Reading the interface of a minibinder for a Pseudomonas dioxygenase

The target is an Fe2OG dioxygenase domain-containing protein from Pseudomonas oleovorans. Its site is a largely hydrophobic surface where helices near the start of the chain meet a group of strands. All structures here are models, and the effects on binding are computed estimates that have not been tested by experiment.

Target sequence: MPRRILFNNVINPLTRVLYQLEQTKMSSIQFAQYTPENTARGNWHHDRDSDITVVVALSDFHKGGGTLVKPQGLGEPFEVPQLPVGHAMLFQGSRTLHKGLEVTEGARNLLVFWSELK

Starting binder, 68 residues: MIKERIREQAKKNGVKILSIKDKSEDILEVKFQLKNEEVVAKGHYYGDIIFVFTIASKLLEKLAKEIN

Predicted complex (target, then binder):
Amino acid sequence: MPRRILFNNVINPLTRVLYQLEQTKMSSIQFAQYTPENTARGNWHHDRDSDITVVVALSDFHKGGGTLVKPQGLGEPFEVPQLPVGHAMLFQGSRTLHKGLEVTEGARNLLVFWSELK
Amino acid sequence: MIKERIREQAKKNGVKILSIKDKSEDILEVKFQLKNEEVVAKGHYYGDIIFVFTIASKLLEKLAKEIN
């Protein structure tokens, strides 16, 4: 179960150590593909049903598709650029204001892990 | 503060830290030994935001097959 290996052996330990949160329930894992025709509107949001969100890049031959993040406090918003294949971003999706940037060419393929605290 | 907390939490959870370094301005790099894998996480320290890490290519290949 490769997705369970990634979750149990990598995502969970990182979450405990980096955020001091224990996650015990993987809510869902989704494959997503974004194209210029179906790109999200890019609204600022928090993830509604995910406390720890992981986005894995499965493709990197497209244009656009980074993520803007608005830090808490006085920091300016910054961009996490589109990641190389096999790189993943880990964040507290229910507490981190973020939005996806438009995909302007090609297809952006992702694997998203949604998880909730017990 | 954050480095000390990461070290403390790693010890409590049986996670081995190979290194913690300030890479630049607000970027912290942490290398972990997670069972049979070395994982590097980089993140903006200020604002408690995004950590980016790499997935071993063998595990990634298995993930790609699983979702098909």
């Amino acid at each position: 179960m490769p997705r369970r290996i990634l979750f149990n052996n990598v995502i969970n330990p990182l979450t405990r150590v980096l955020y001091q949160l224990e996650q015990t329930k993987m809510s869902s894992i989704q494959f997503a593909q974004y194209t210029p025709e179906n790109t999200a509107r890019g609204n600022w949001h928090h993830d509604r049903d995910s406390d720890i969100t992981v986005v894995v890049a499965l493709s990197d031959f497209h244009k656009g598709g980074g993520t803007l993040v608005k830090p808490q406090g006085l920091g300016e918003p910054f961009e996490v650029p589109q990641l190389p294949v096999g790189h993943a971003m880990l964040f507290q999706g229910s507490r981190t204001l973020h939005k996806g940037l438009e995909v302007t060419e090609g297809a952006r393929n992702l694997l998203v892990f949604w998880s909730e605290l017990k | 503060m954050i480095k000390e907390r990461i070290r403390e939490q790693a010890k409590k959870n049986g996670v081995k830290i190979l290194s913690i370094k300030d890479k630049s301005e607000d970027i912290l790099e942490v290398k972990f030994q997670l069972k049979n894998e070395e994982v590097v996480a980089k993140g903006h320290y200020y604002g408690d935001i995004i950590f980016v890490f790499t997935i071993a290519s063998k595990l990634l290949e298995k993930l790609a097959k699983e979702i098909n």

The binder's first helix and second strand lie against the helical stretch from target N9 to Q20. Its fourth strand pairs with the backbone of target G86, A88 and L90, and its second helix covers target P2 to L6. Each mutant is compared with the baseline, the best design so far. Changes such as F32E always refer to the binder.

The mutant with F32E and A41R behaves as a severely compromised binder in the prediction. In the baseline, binder F32 rests on target L14, V17 and L18, while binder A41 just grazes L18. The mutant cannot be placed with confidence, so its contacts are unknown. Bringing charges to this greasy patch is a plausible cost, though either change could be responsible.

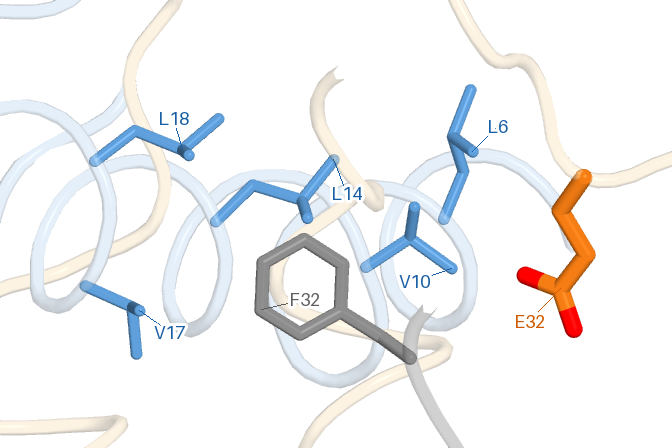
F32E, overlaid on the earlier pose near target L14, V17 and L18, with the old side chain gray, the new one orange and target residues blue. Throughout, dashed lines are the polar contacts of just the one model drawn; the text counts only contacts that most of the models share.

Predicted binding with L34W, V39L and T54N worsens. Binder W34 lies on target P13 and R16, where leucine covered V10 and L14. Binder L39 also meets P13, and N54 keeps the threonine's contact with target H87. The binder's first helix loses target V17, suggesting that the added bulk displaces it.

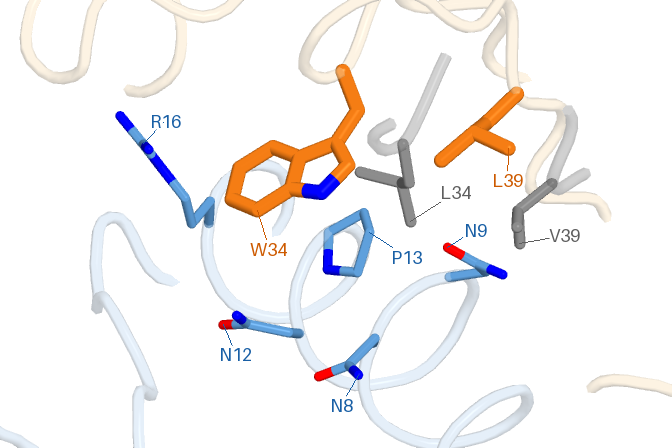
L34W and V39L near target P13 and R16, with the old binder overlaid on the new pose.

Given K62V and L63V, the binder is expected to bind much less readily. Both positions still touch target P2, and binder 63 trades target R3 for L6, but binder L59 loses P2. Valine is short and branched near the backbone, which makes it a poor helix former, so the pair may unsettle the second helix.

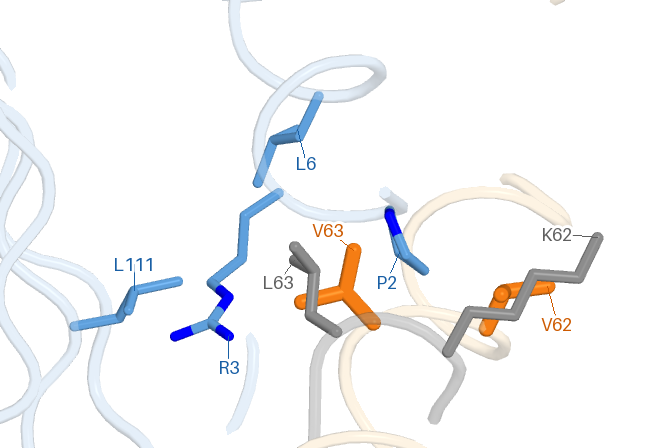
K62V and L63V near target P2, R3 and L6.

The mutant with K62F and E66S probably binds far less strongly, according to the model. Binder K62 and E66 both lie against target P2 in the baseline, and E66 makes a salt bridge and a hydrogen bond with target R3. Serine cannot supply that charge pairing, but with no reliable pose for the mutant, the cause stays uncertain.

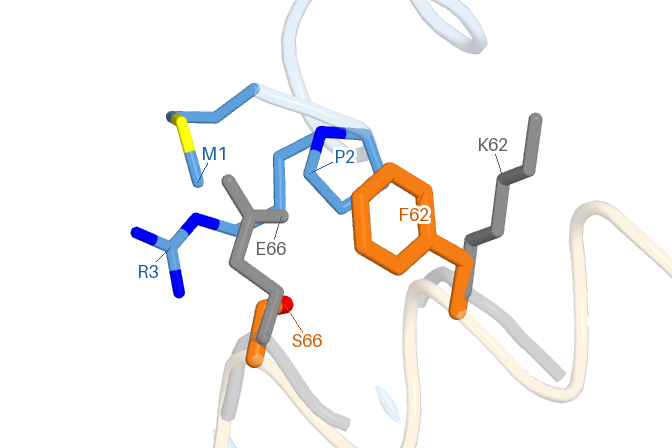
K62F and E66S near target M1, P2 and R3.

R5A is modelled as a much poorer binder. Binder R5 only brushes target Q20, and alanine makes no lasting contact. Elsewhere, binder L34 loses target V10 and binder H44 loses target F78. The faint original contact does not explain so large an effect.

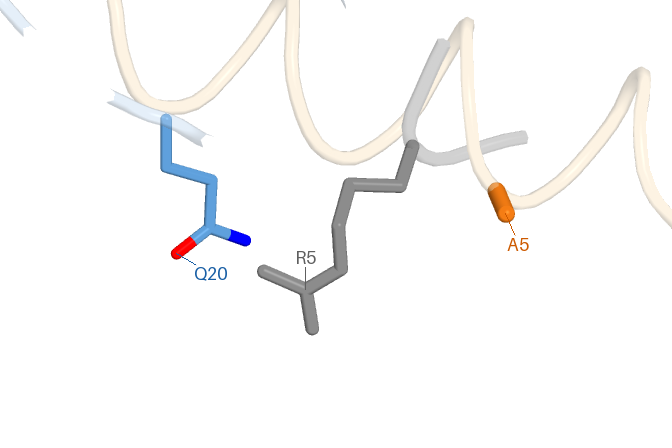
R5A near target Q20.

Computed binding with V15Y, F32Y and D48H holds about level, and the baseline stays. Binder Y15 keeps the valine's contact with target V17, adds P13 and hydrogen-bonds to R16. Binder Y32 retains target L14 and L18 but loses V17, and position 48 gives up its faint touch on target Y19 and Q92. The pose shifts, and gains and losses may cancel.

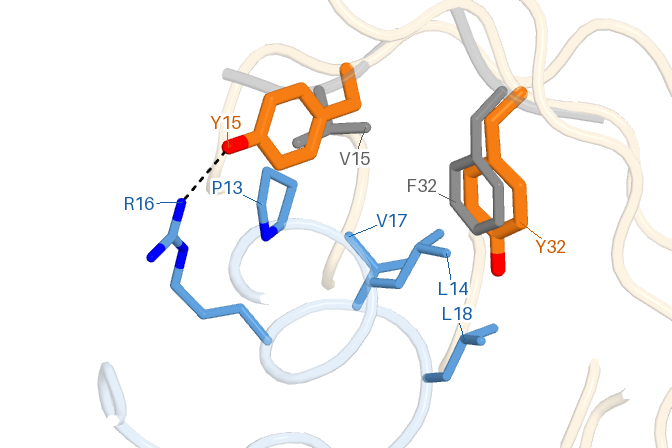
V15Y and F32Y near target P13, L14, R16, V17 and L18.

With A10F, the binder is predicted to bind less readily. Binder F10 touches target V17 just as alanine did, while binder F32 loses V17 and L18 and binder L34 loses target L14. The large ring seems to disturb its neighbors without finding a new partner.

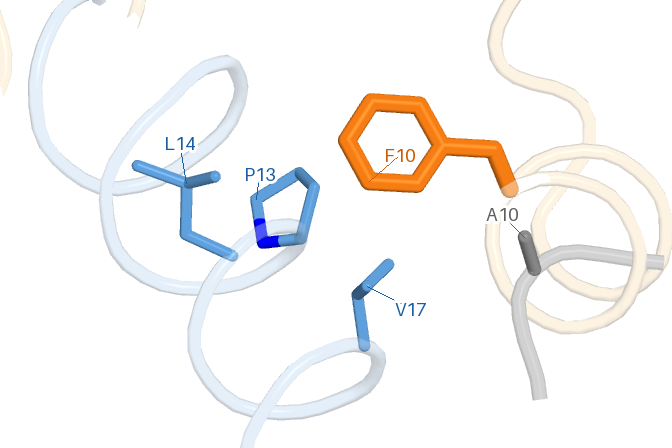
A10F near target P13, L14 and V17.

The A41L mutant probably binds much less strongly, as modelled. Binder A41 hardly reaches target L18, whereas leucine settles on L14. Binder F32 loses L14, and binder Q9 and A10 lose target V17. Together with the mutant containing A41R, this suggests that position 41 has little room even for a hydrophobic side chain.

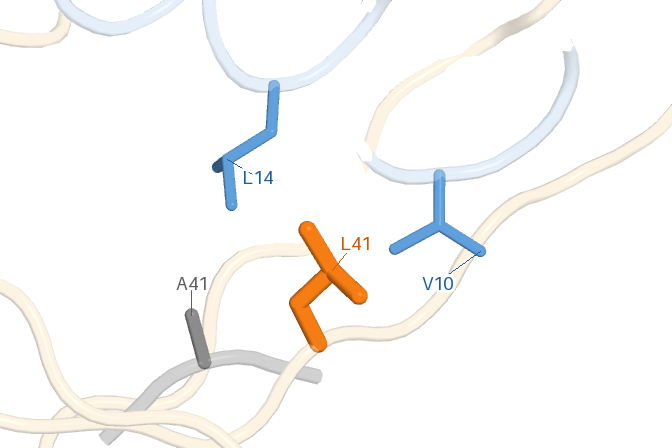
A41L near target V10 and L14, with the old binder overlaid on the new pose.

H44Y behaves as an improved binder in the prediction and becomes the baseline. Like histidine, binder Y44 lies against target F78, and its larger ring may suit that aromatic neighbor better. The pose also shifts, and binder K35 loses its hydrogen bond to target N9.

The fourth strand now sits two residues along from where it began. Binder F53 takes over from F51 against target L18 and Y19 and in the backbone pairing with target L90. Binder V52 takes the place of I50 among target V69, F78, V80 and F91, and binder F51 moves to target P71 and F78. The gain may owe as much to this rearrangement as to the ring itself.

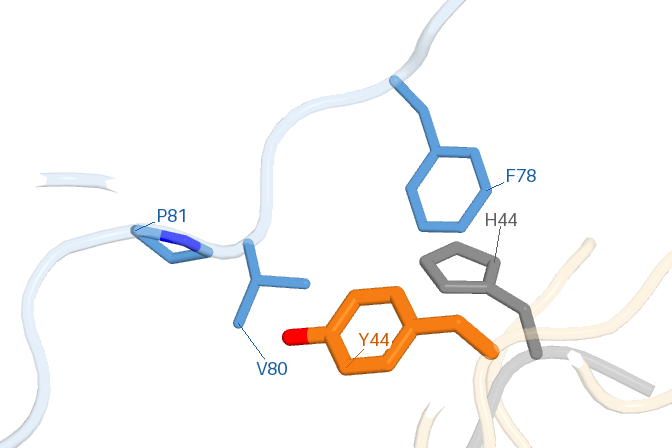
H44Y near target F78, V80 and P81.

Predicted binding with L34Q and F53Y is about unchanged, so neither is kept. Binder Q34 stays on target P13 but exchanges V10 and L14 for N9. Binder Y53 meets target V80, giving up L18, Y19 and the backbone pairing with L90. Neither original side chain appears indispensable.

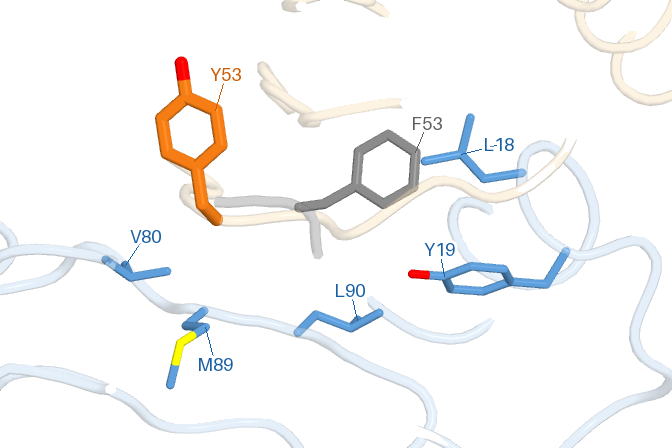
F53Y near target L18, Y19, V80, M89 and L90.

Carrying E37Q and Y46D, the binder is expected to bind much as before, and the baseline stands. Binder 37 skims target V10 in either form, and binder 46 loses a marginal contact with target L74. Both lie at the fringe of the interface, which probably explains why altering their charge matters little.

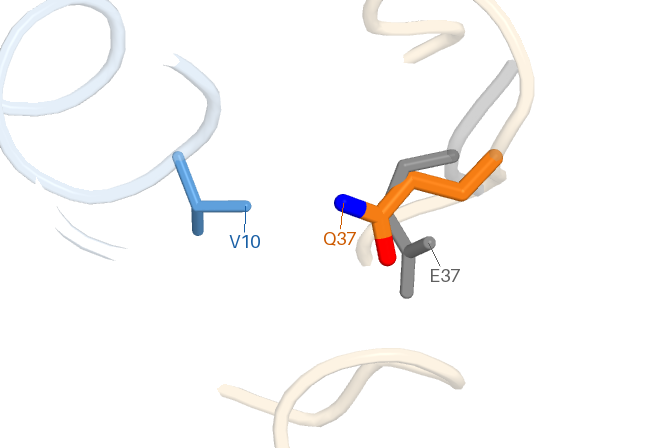
E37Q near target V10.

The mutant with E61Y and L63M probably binds about as strongly in the model and is not retained. Binder Y61 lies on target V85 and G86, where glutamate scarcely touched G86. Binder M63 keeps the leucine's contact with target F113 and trades L111 for L6 and V56. Methionine, long and comfortable in a helix, seems a fair substitute here.

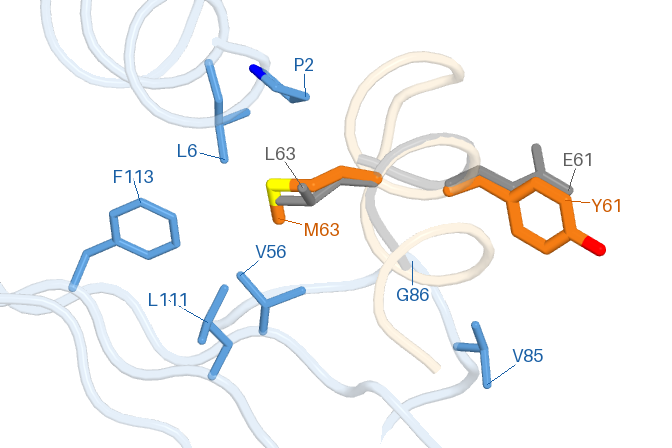
E61Y and L63M near target L6, V56, V85, G86, L111 and F113.

The mutant with L34I and F53S is modelled as a better binder, and both changes enter the baseline. Binder I34 keeps target P13 and L14 but leaves V10. Binder S53 preserves the backbone pairing with target L90 and adds hydrogen bonds to that backbone and to target Y19. Binder I50 now covers L18 and Y19, as the phenylalanine did. A small polar residue may suit this strand edge when a neighbor supplies the hydrophobic cover, although the two changes share the credit.

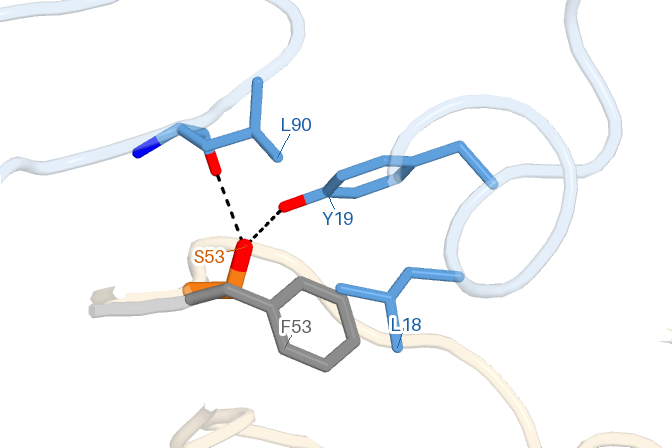
F53S near target L18, Y19 and L90.

Computed binding with N13Q and V52Y declines. Binder Q13 stays on target R16, adding a hydrogen bond there and contact with V17. Binder Y52 keeps target F78 and V80 and touches M89, but loses the valine's contacts with V69 and F91. Tyrosine may be too large to seat in this pocket, though its effect is not isolated.

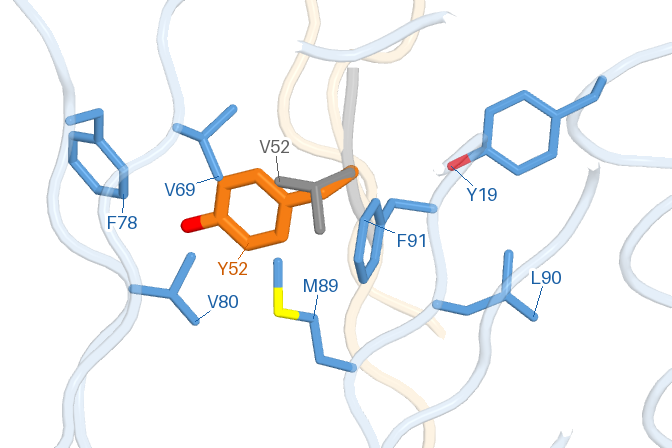
V52Y near target V69, F78, V80, M89 and F91.

With Y46G, A56V and S57A, the binder is predicted to bind more readily, and all three are carried forward. Binder 46 has no stable target contact before or after. Binder V56 stays on target H87, and binder A57 just reaches target V10, where serine had no steady partner. Binder I50 gains a backbone hydrogen bond to target Y19 as S53 loses its bonds to that residue, and binder F51 regains target F78. Valine's preference for strands may help, but these contacts do not single out a cause.

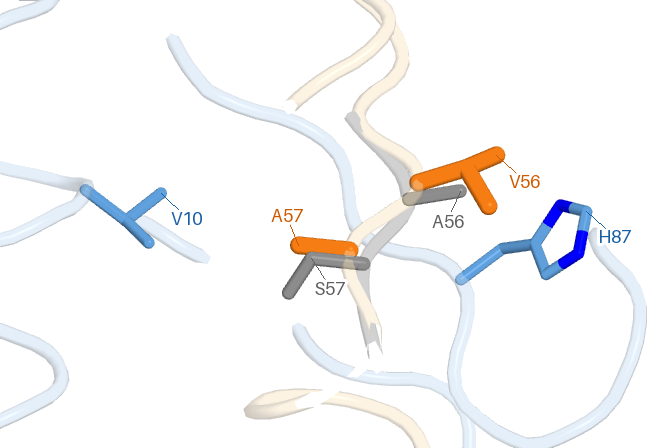
A56V and S57A near target V10 and H87.

The mutant with I6Q and V52S probably binds far less strongly, going by the model. Binder 6 moves from a light touch on target V17 and L18 to Q20. Binder S52 meets target L90, abandoning the pocket of V69, F78, V80, M89 and F91, and the pose shifts. Read alongside V52Y, this suggests the pocket prefers a compact hydrophobic residue, although I6Q may also contribute.

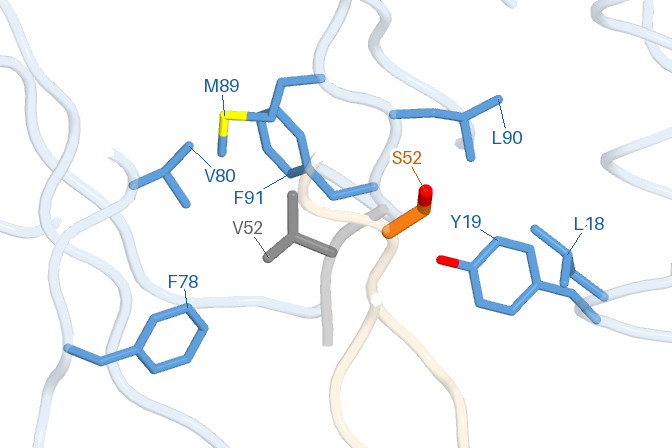
V52S near target F78, V80, M89, L90 and F91.

The mutant with K35R and A57L behaves as a badly compromised binder in the prediction. Binder R35 hydrogen-bonds to target N9, which lysine only grazed, and binder 57 swings from target V10 to G86. In the shifted pose, binder K12 gains a salt bridge to target E22, but binder F32 loses target V17 and binder V39 loses V10. The new polar contacts apparently fail to repay the lost packing.

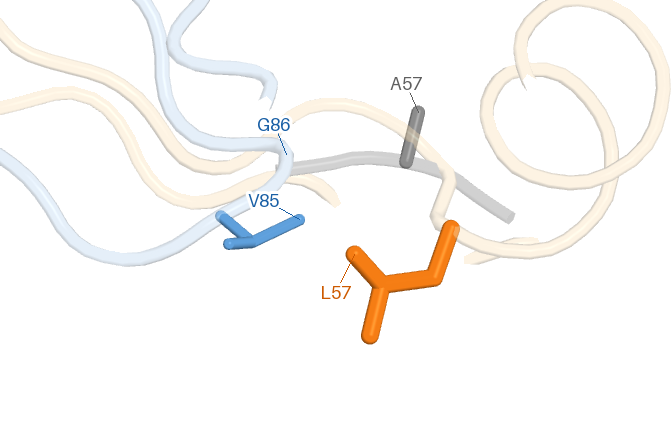
A57L near target V85 and G86, with the old binder overlaid on the new pose.

Predicted binding with T54V, E61D and A64R worsens sharply. Binder 54 leaves target L83 for L14 and pairs with the backbone of target A88, a role binder I55 holds in the baseline. Binder D61 loses a faint contact with target G86 and H87, while binder R64 hydrogen-bonds to the backbone of target L58, which alanine only brushed. The strand appears to have slipped out of its favored alignment, and any of the changes could be the trigger.

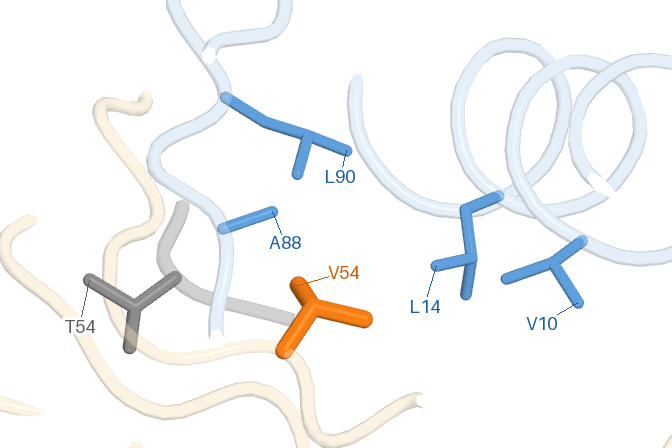
T54V near target V10, L14, A88 and L90, with the old binder overlaid on the new pose.

The best design overall carries L34I, H44Y, Y46G, F53S, A56V and S57A. It is predicted to bind far better than the starting binder, and its interface is modelled with confidence.

Final binder: MIKERIREQAKKNGVKILSIKDKSEDILEVKFQIKNEEVVAKGYYGGDIIFVSTIVAKLLEKLAKEIN

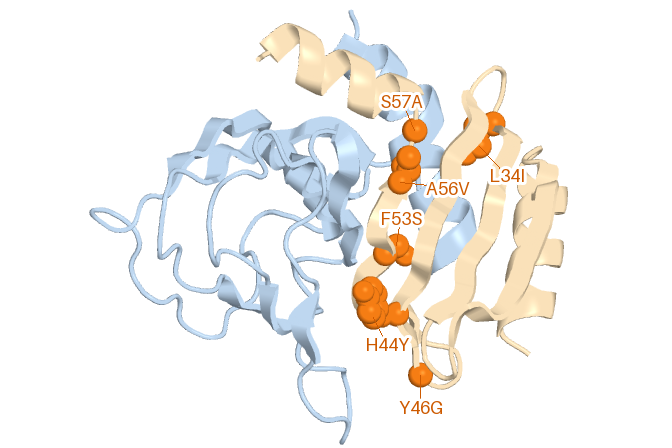
The whole final complex, with the target pale blue, the binder pale orange and side chains that differ from the start as orange spheres.

The predictions favor a binder that lays a strand along the target's strand edge, with binder S53 paired to target L90 and binder I55 to target A88. Around that pairing they favor a compact hydrophobic residue at binder 52 for the pocket formed by target V69, F78, V80, M89 and F91, with aromatic rings at binder 44 and 51 against target F78. Binder 53 can be small and polar while binder I50 covers target L18 and Y19.

On the helical side, the models favor an aromatic residue at binder 32 against target L14, moderate size at 34 and 39, and alanine at 10 and 41. Binder R5 is worth keeping near target Q20. In the second helix, leucine or methionine at binder 63 suits the surface around target F113. The predictions discourage extra bulk at binder 10 and 41 and, less certainly because the changes came in groups, charge at 32, tyrosine or serine at 52, leucine at 57, and replacing K62 or T54. Added hydrogen bonds do not appear to make up for disturbed hydrophobic packing or a displaced strand.